# Shaping a minibinder against a RidA family protein

Our target is a bacterial RidA family protein, with this sequence: MVNGNSEKSFINPPELAKPVGFSYAARTRGVTIYLAGQTAMDAHGAIVGAGDIVAQFRQAVANMQIVLRDSGATFQDVVKLNFFVTDIAAYQANAKNIGAIYREFFGKHFPAMTLVEVKRLFDEQAMIEIEGVAVIAE

We start from this 63-residue minibinder: MSKYNYQNPLFAIAELMDMLEEAGIFSEEELEEIEDELYYLMANDSKAYKKLFNALMEALDEQ

Predicted starting complex, target first:
């Protein structure tokens, strides 16, 4: 069996608080794929699920899945995620359902992550935007 | 005596529940109750959320 050339190790220094649900760093070797941010924009340019952060999270991750597939990658190749939300209270109130969607696509994969609240996203109906970085074998 | 960092609490709860399930110290019914309580507290009582999260993580570390 031929192993790919990508290597990923998640780095969690013991001097820092133990991370849960993410990693502090990913050290990688391979071809780097920079993923543009995804909102819940569908193929027609409309935001799916206005007012519904759960529906928007699902659509954004589904959009990312399409980009990963065409990049030769899977969600297991993602080493960094950035989440931008316009209402962190709405995110928290829907946490169980958002977490279930995350598990459906990413499984038990917790790369390096950032989550921040922003004043707004470019599209006024967008409640969440997700960008990432993946690494695959050469 | 490590402190825990759960800066993205949605995925922190998911990983904690995975760890609790793998440890086998709670029944399925107890795990469901713990999960529901964690999500409720995270949204409604950040102080109680942190207390419960840390207590569960400490219990896992004592195994």

Every structure and binding outcome here is a computed prediction, with no experiment behind it.

## The N-terminal loop and the first two helices

Let's begin with two edits to the binder: tyrosine 4 to glutamine and tyrosine 39 to aspartate. Tyr4, in the N-terminal loop, rests on the target's Lys18, and Tyr39, in helix 2, lies against the target's Ala95 and Lys96. Predicted binding after these edits is weaker, so we drop them. The mutant cannot be placed reliably on the target, which leaves no contacts to tell us which edit is responsible.

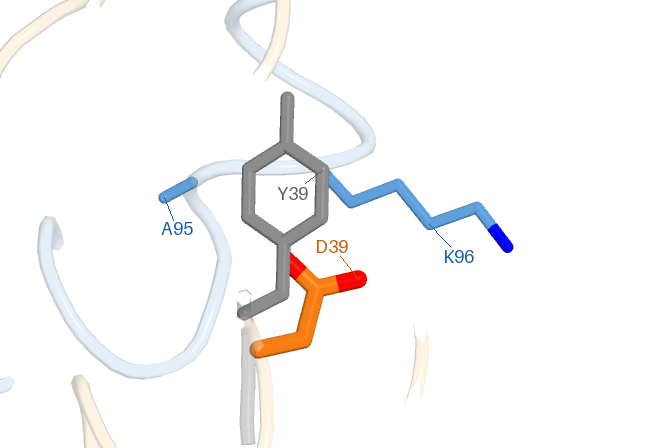
Tyrosine 39 to aspartate beside the target's Ala95 and Lys96, with the old side chain gray, the new one orange and target residues blue. Each close-up shows one of several predicted models, with close polar atoms joined by dashes; the discussion ignores those that don't recur across predictions.

Now take asparagine 5 to glycine with alanine 12 to glutamine. The loop asparagine touches the target's Ala17 and Phe22 and hydrogen-bonds to Tyr24 and the backbones of Lys18 and Val20. The alanine, in helix 1, touches that same Val20. Bearing both substitutions, the binder is predicted to bind about as strongly, and we keep the original. Glutamine still touches Val20, while glycine retains only the backbone bond to Lys18. The contacts don't explain why that loss costs so little.

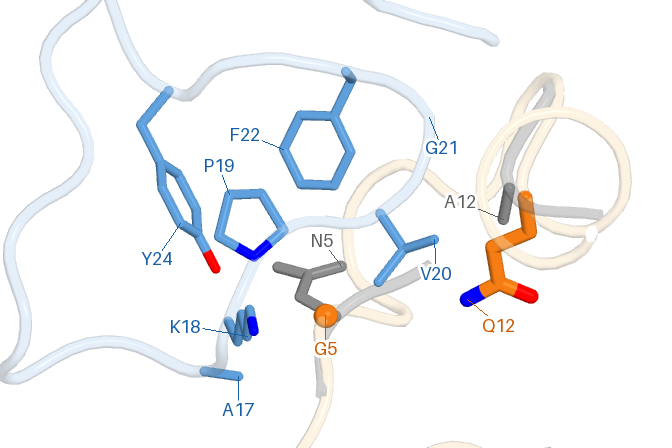
Asparagine 5 to glycine and alanine 12 to glutamine, with the target's Ala17 through Phe22 and Tyr24.

Next comes alanine 14 to leucine, in helix 1, where the alanine only grazes the target's Arg103. The computed verdict: strongly stabilizing for binding. Leucine nestles against the target's Gly99, Tyr102, Arg103 and Phe110, with a backbone hydrogen bond to Arg103, although the binder's Met42 loses its packing against the target's Gln92. The larger hydrophobic side chain probably fills space that a methyl group leaves empty. This mutant becomes the running best.

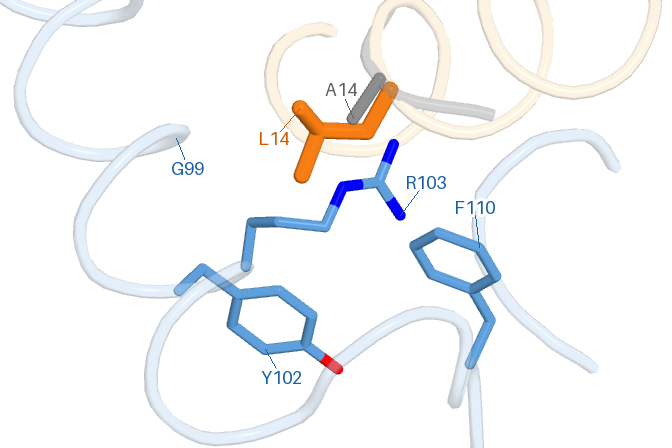
Alanine 14 to leucine, with the target's Gly99, Tyr102, Arg103 and Phe110.

What about tyrosine 39 to phenylalanine, where the ring lies on the target's Ala95 and Lys96? Modelled binding after this edit is about the same, so tyrosine stays. Phenylalanine keeps both contacts, suggesting that the hydroxyl adds little.

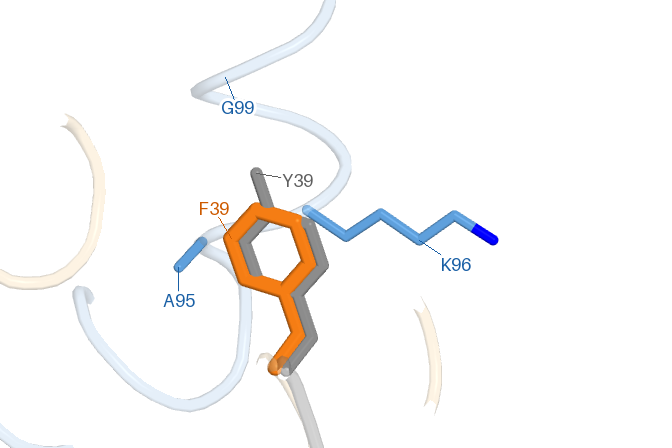
Tyrosine 39 to phenylalanine, with the target's Ala95, Lys96 and Gly99.

## Around the target's Gly21 and Gln92

Consider glutamate 15 to aspartate. This helix 1 glutamate touches the target's Val20, Gly21 and Phe110 and hydrogen-bonds to the Gly21 backbone. Bearing aspartate, the binder is expected to bind with essentially unchanged strength, and the running best stands. All those contacts survive, so the shorter acid apparently reaches far enough.

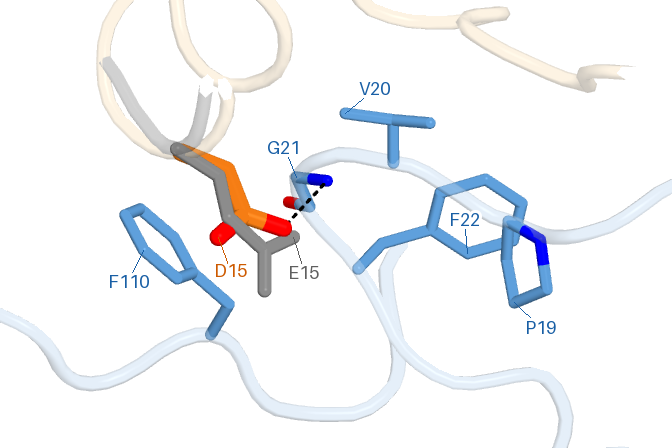
Glutamate 15 to aspartate, with the target's Val20, Gly21 and Phe110.

Over in helix 2, we have alanine 43 to asparagine. The alanine just brushes the target's Gln92 and Ala93. The predicted verdict is neutral, and the edit is set aside. Asparagine leans on Gln92 and hydrogen-bonds to the backbones of both residues, but these bonds may merely replace ones made with water.

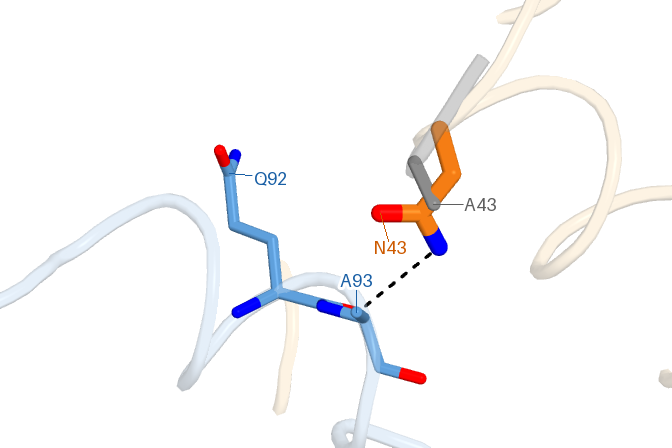
Alanine 43 to asparagine, with the target's Gln92 and Ala93.

Back at the acid facing the target's Val20, Gly21 and Phe110, we try glutamate 15 to threonine. Predicted binding after this edit is weaker, so glutamate stays. Threonine keeps Val20, Gly21 and the hydrogen bond but loses Phe110. It also branches at the beta carbon, next to the backbone, a shape that may sit poorly in this helix.

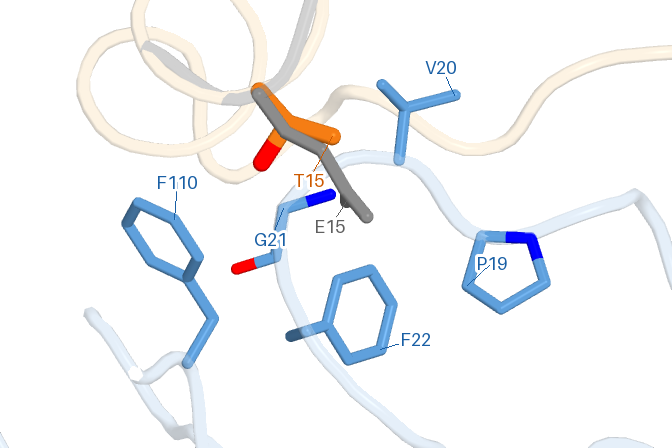
Glutamate 15 to threonine, with the target's Val20, Gly21 and Phe110.

Our next mutant pairs glutamine 7 to valine with glutamate 15 to lysine. The loop glutamine only skims the target's Phe22, while the glutamate has its bond to the target's Gly21. With both substitutions, the binder is predicted to bind about as well, and neither is kept. Valine settles against Phe22, and the binder's Asn8 gains contacts with the target's Tyr91 and Met113. Lysine preserves the glutamate's packing without the hydrogen bond. Negative charge may therefore be dispensable here, though the valine could be masking a cost.

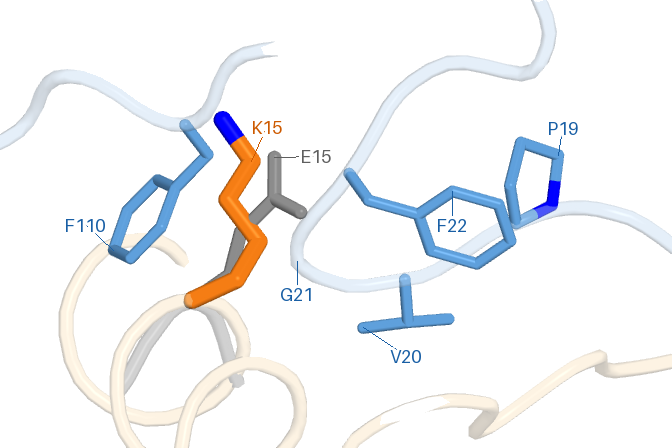
Glutamate 15 to lysine, with the target's Val20, Gly21 and Phe110.

Now for methionine 42 to tyrosine, in helix 2, where the methionine makes glancing contact with the target's Gln92 and Ala95. The computed verdict is neutral, so methionine remains. The ring lies against the target's Tyr91, Gln92 and Ala95, and the contacts don't reveal why this extra packing brings no gain.

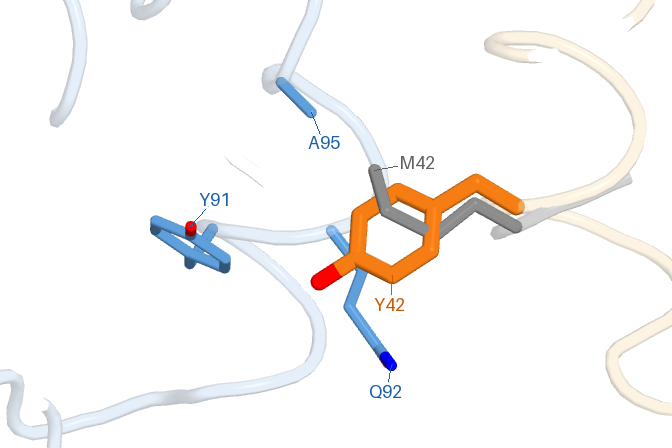
Methionine 42 to tyrosine, with the target's Tyr91, Gln92 and Ala95.

What happens with glutamate 15 to valine, again opposite the target's Val20, Gly21 and Phe110? Modelled binding after this edit is weaker, and we discard it. Valine touches all three but loses the hydrogen bond. Remember, though, that lysine also lacks that bond and threonine keeps it. Beta branching, which valine and threonine share, is the likelier explanation.

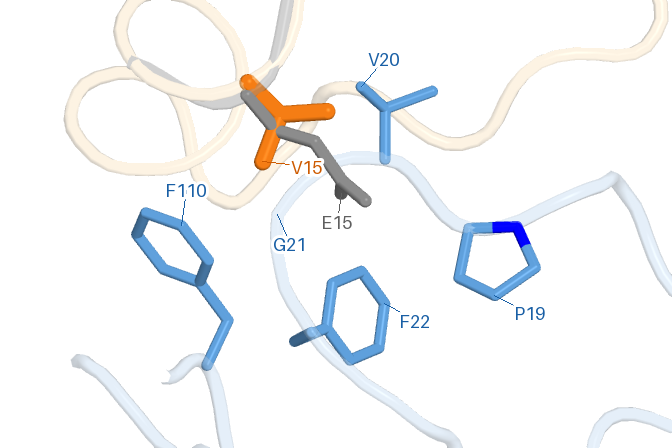
Glutamate 15 to valine, with the target's Val20, Gly21 and Phe110.

## Around the target's Tyr102 and Met113

Let's turn to phenylalanine 11 to methionine. This helix 1 ring sits among the target's Gly21, Phe83, Tyr102, Phe110 and Met113. Bearing methionine, the binder has much the same predicted affinity, and we keep phenylalanine. Of those partners, only Phe110 is lost, so a flexible hydrophobic chain seems an adequate substitute.

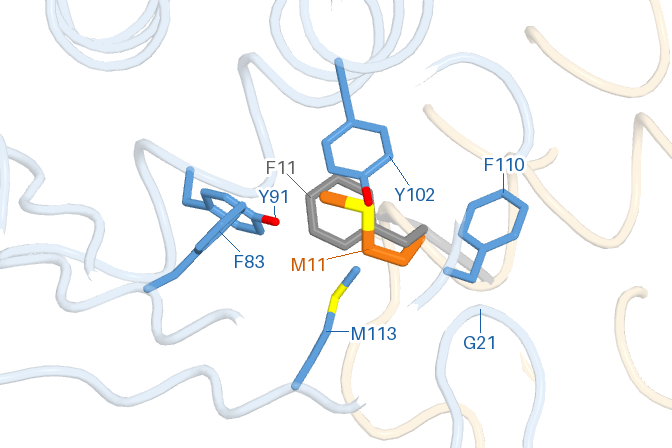
Phenylalanine 11 to methionine, with the target's Gly21, Phe83, Tyr102, Phe110 and Met113.

One turn along comes leucine 14 to proline, replacing the side chain that meets the target's Gly99, Tyr102, Arg103 and Phe110. The predicted verdict: destabilizing for binding, so leucine stays. Proline retains only a faint contact with Arg103. It probably leaves the space unfilled and, lacking a backbone amide hydrogen, may also disturb the helix.

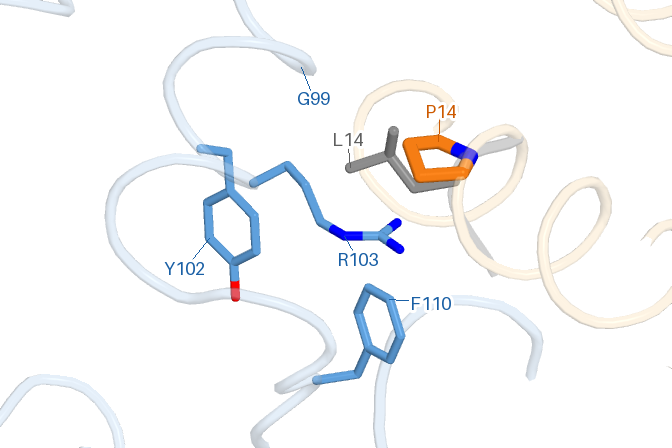
Leucine 14 to proline, with the target's Gly99, Tyr102, Arg103 and Phe110.

Now we combine asparagine 8 to tyrosine with glutamate 15 to aspartate. The loop asparagine scarcely reaches the target's Phe83, Tyr91, Met113 and Leu115, and the glutamate meets the target's Val20, Gly21 and Phe110. Predicted binding after these edits is stronger, and both enter the running best. Tyrosine lies against the target's Phe22, Met113, Thr114 and Leu115 and hydrogen-bonds to the Met113 backbone, while aspartate reproduces the glutamate's contacts. Since aspartate alone is neutral, the gain probably comes from the tyrosine reaching across to the target's strand.

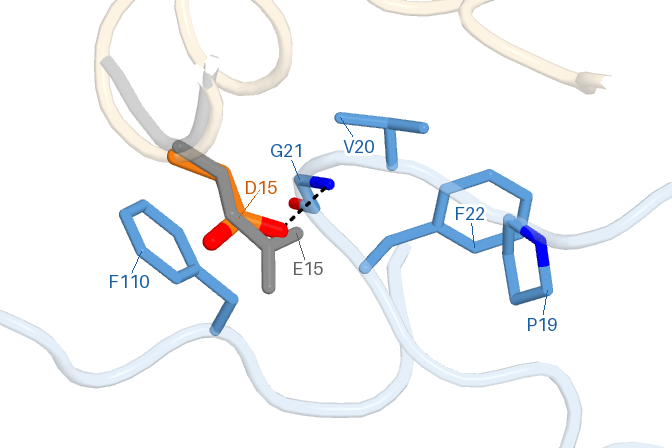
Glutamate 15 to aspartate, with the target's Pro19 through Phe22 and Phe110.

## The target's Ala95 helix and Val20 loop

On this background we revisit alanine 43 to asparagine, with the alanine lightly touching the target's Gln92. Bearing this substitution, the binder is expected to bind about as strongly, so alanine stays. Asparagine bonds to the Gln92 backbone, perhaps again an even trade with water.

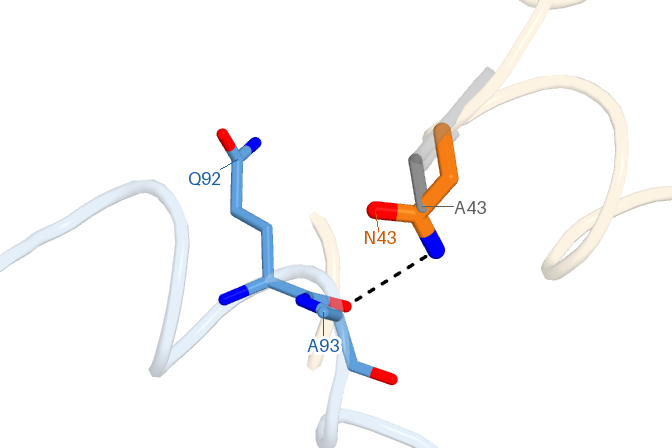
Alanine 43 to asparagine, beside the target's Gln92 and Ala93.

Next, asparagine 5 to lysine comes with leucine 10 to glutamine. The asparagine contacts the target's loop from Ala17 to Tyr24, and the leucine, in helix 1, rests on the target's Tyr91, Ala95, Ile98 and Gly99. The computed verdict is destabilizing, and we drop the pair. Lysine keeps Ala17 and the backbone bonds but loses Phe22 and Tyr24. Glutamine gains a hydrogen bond to Tyr91 but loses Ile98 and Gly99. A polar group on that hydrophobic patch is a plausible cost, but we cannot separate the two edits.

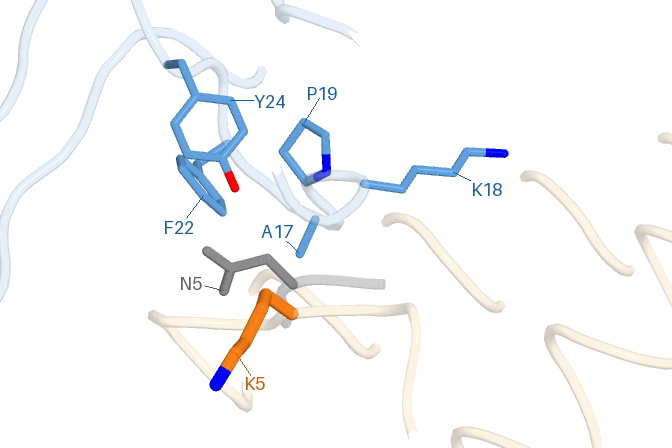
Asparagine 5 to lysine, with the target's Ala17, Lys18, Phe22 and Tyr24.

Here is tyrosine 39 to phenylalanine again, now with lysine 51 to glutamate. The tyrosine lies on the target's Ala95 and Lys96, while the lysine, in helix 3, has no lasting target partner. Predicted binding after these edits is about the same, and neither is kept. Phenylalanine holds both contacts, and the binder's Tyr4 picks up the target's Val20. Glutamate finds no steady partner either, which may be why the charge reversal is tolerated.

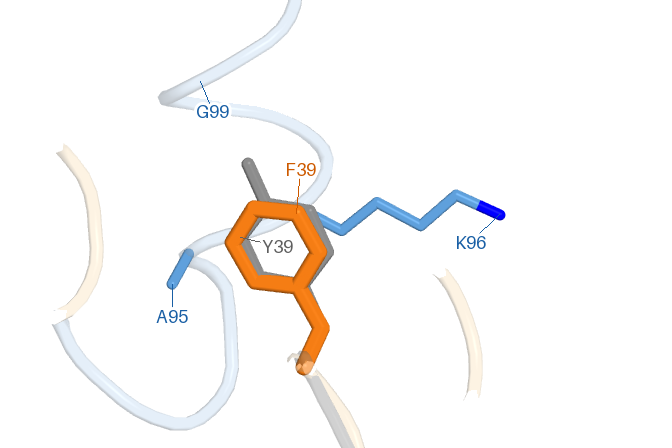
Tyrosine 39 to phenylalanine, beside the target's Ala95, Lys96 and Gly99.

Then we have glutamate 22 to serine, at a helix 1 position without consistent target contact. Bearing serine, the binder shows essentially unchanged modelled affinity, and the running best stands. Serine doesn't engage the target either, so the position probably contributes little.

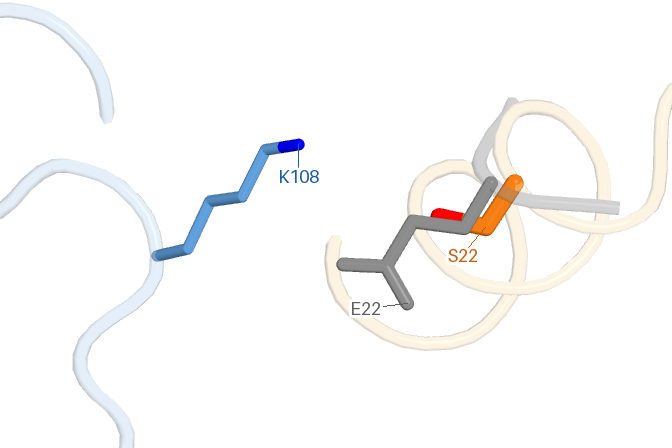
Glutamate 22 to serine, with the target's Lys108.

Now take alanine 12 to leucine with alanine 43 to histidine. The first alanine sits against the target's Val20, and the second grazes its Gln92. The predicted verdict is destabilizing, so both alanines stay. Leucine still touches Val20, and histidine meets the target's Ala93. Elsewhere, the binder's Tyr4 gains contact with Val20, but its Asn5 and Met57 lose theirs, and its Gln7 leaves the target's Phe22. Leucine may be crowding the target's loop, though histidine could share the blame.

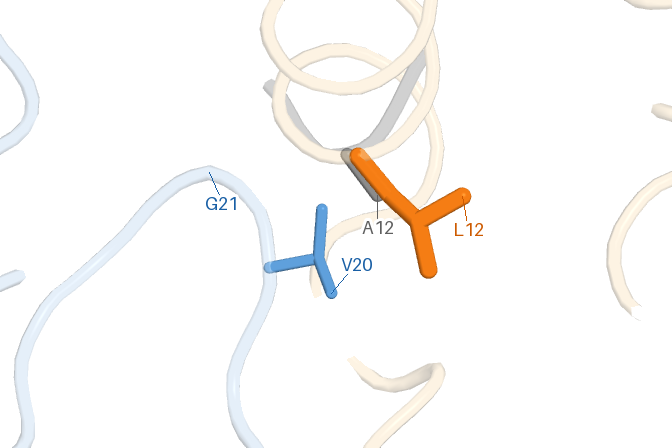
Alanine 12 to leucine, with the target's Val20 and Gly21.

## The whole interface

The best design overall carries asparagine 8 to tyrosine, alanine 14 to leucine and glutamate 15 to aspartate. Its interface is confidently modelled, and its predicted binding is far better than the starting design's.

Here is its sequence: MSKYNYQYPLFAILDLMDMLEEAGIFSEEELEEIEDELYYLMANDSKAYKKLFNALMEALDEQ

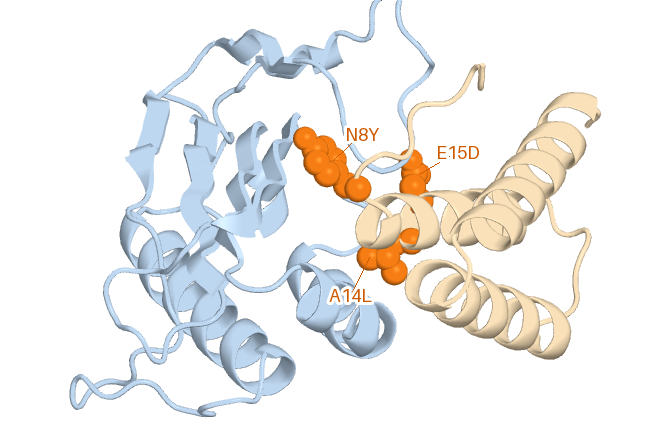
The final complex, with the target pale blue, the binder pale orange and side chains that differ from the start as orange spheres.

So what does this target want? The predictions favor a hydrophobic face on binder helix 1. Leu14, the clearest gain, meets the target's Tyr102 and Phe110, alongside the binder's Leu10 and a large nonpolar residue at position 11, either phenylalanine or methionine. They also appear to favor tyrosine at binder position 8, where it can both pack and hydrogen-bond at the target's Met113 strand.

Around that core, the binder's N-terminal loop pairs with the backbone of the target's Lys18 and Val20, and the binder's Ala12, Phe53 and Met57 gather around that valine. The binder's Asp18 and Asp36 form salt bridges with the target's Arg103 and Lys96, respectively, and an aromatic ring at binder position 39 covers the target's Ala95 and Lys96. Position 15 accepts either acid, while extra contacts from positions 42 and 43 bring no predicted benefit.

The predictions favor avoiding proline at binder position 14 and beta-branched residues at 15. More tentatively, since those edits come in pairs, they argue against a polar residue at 10, leucine at 12 and aspartate at 39.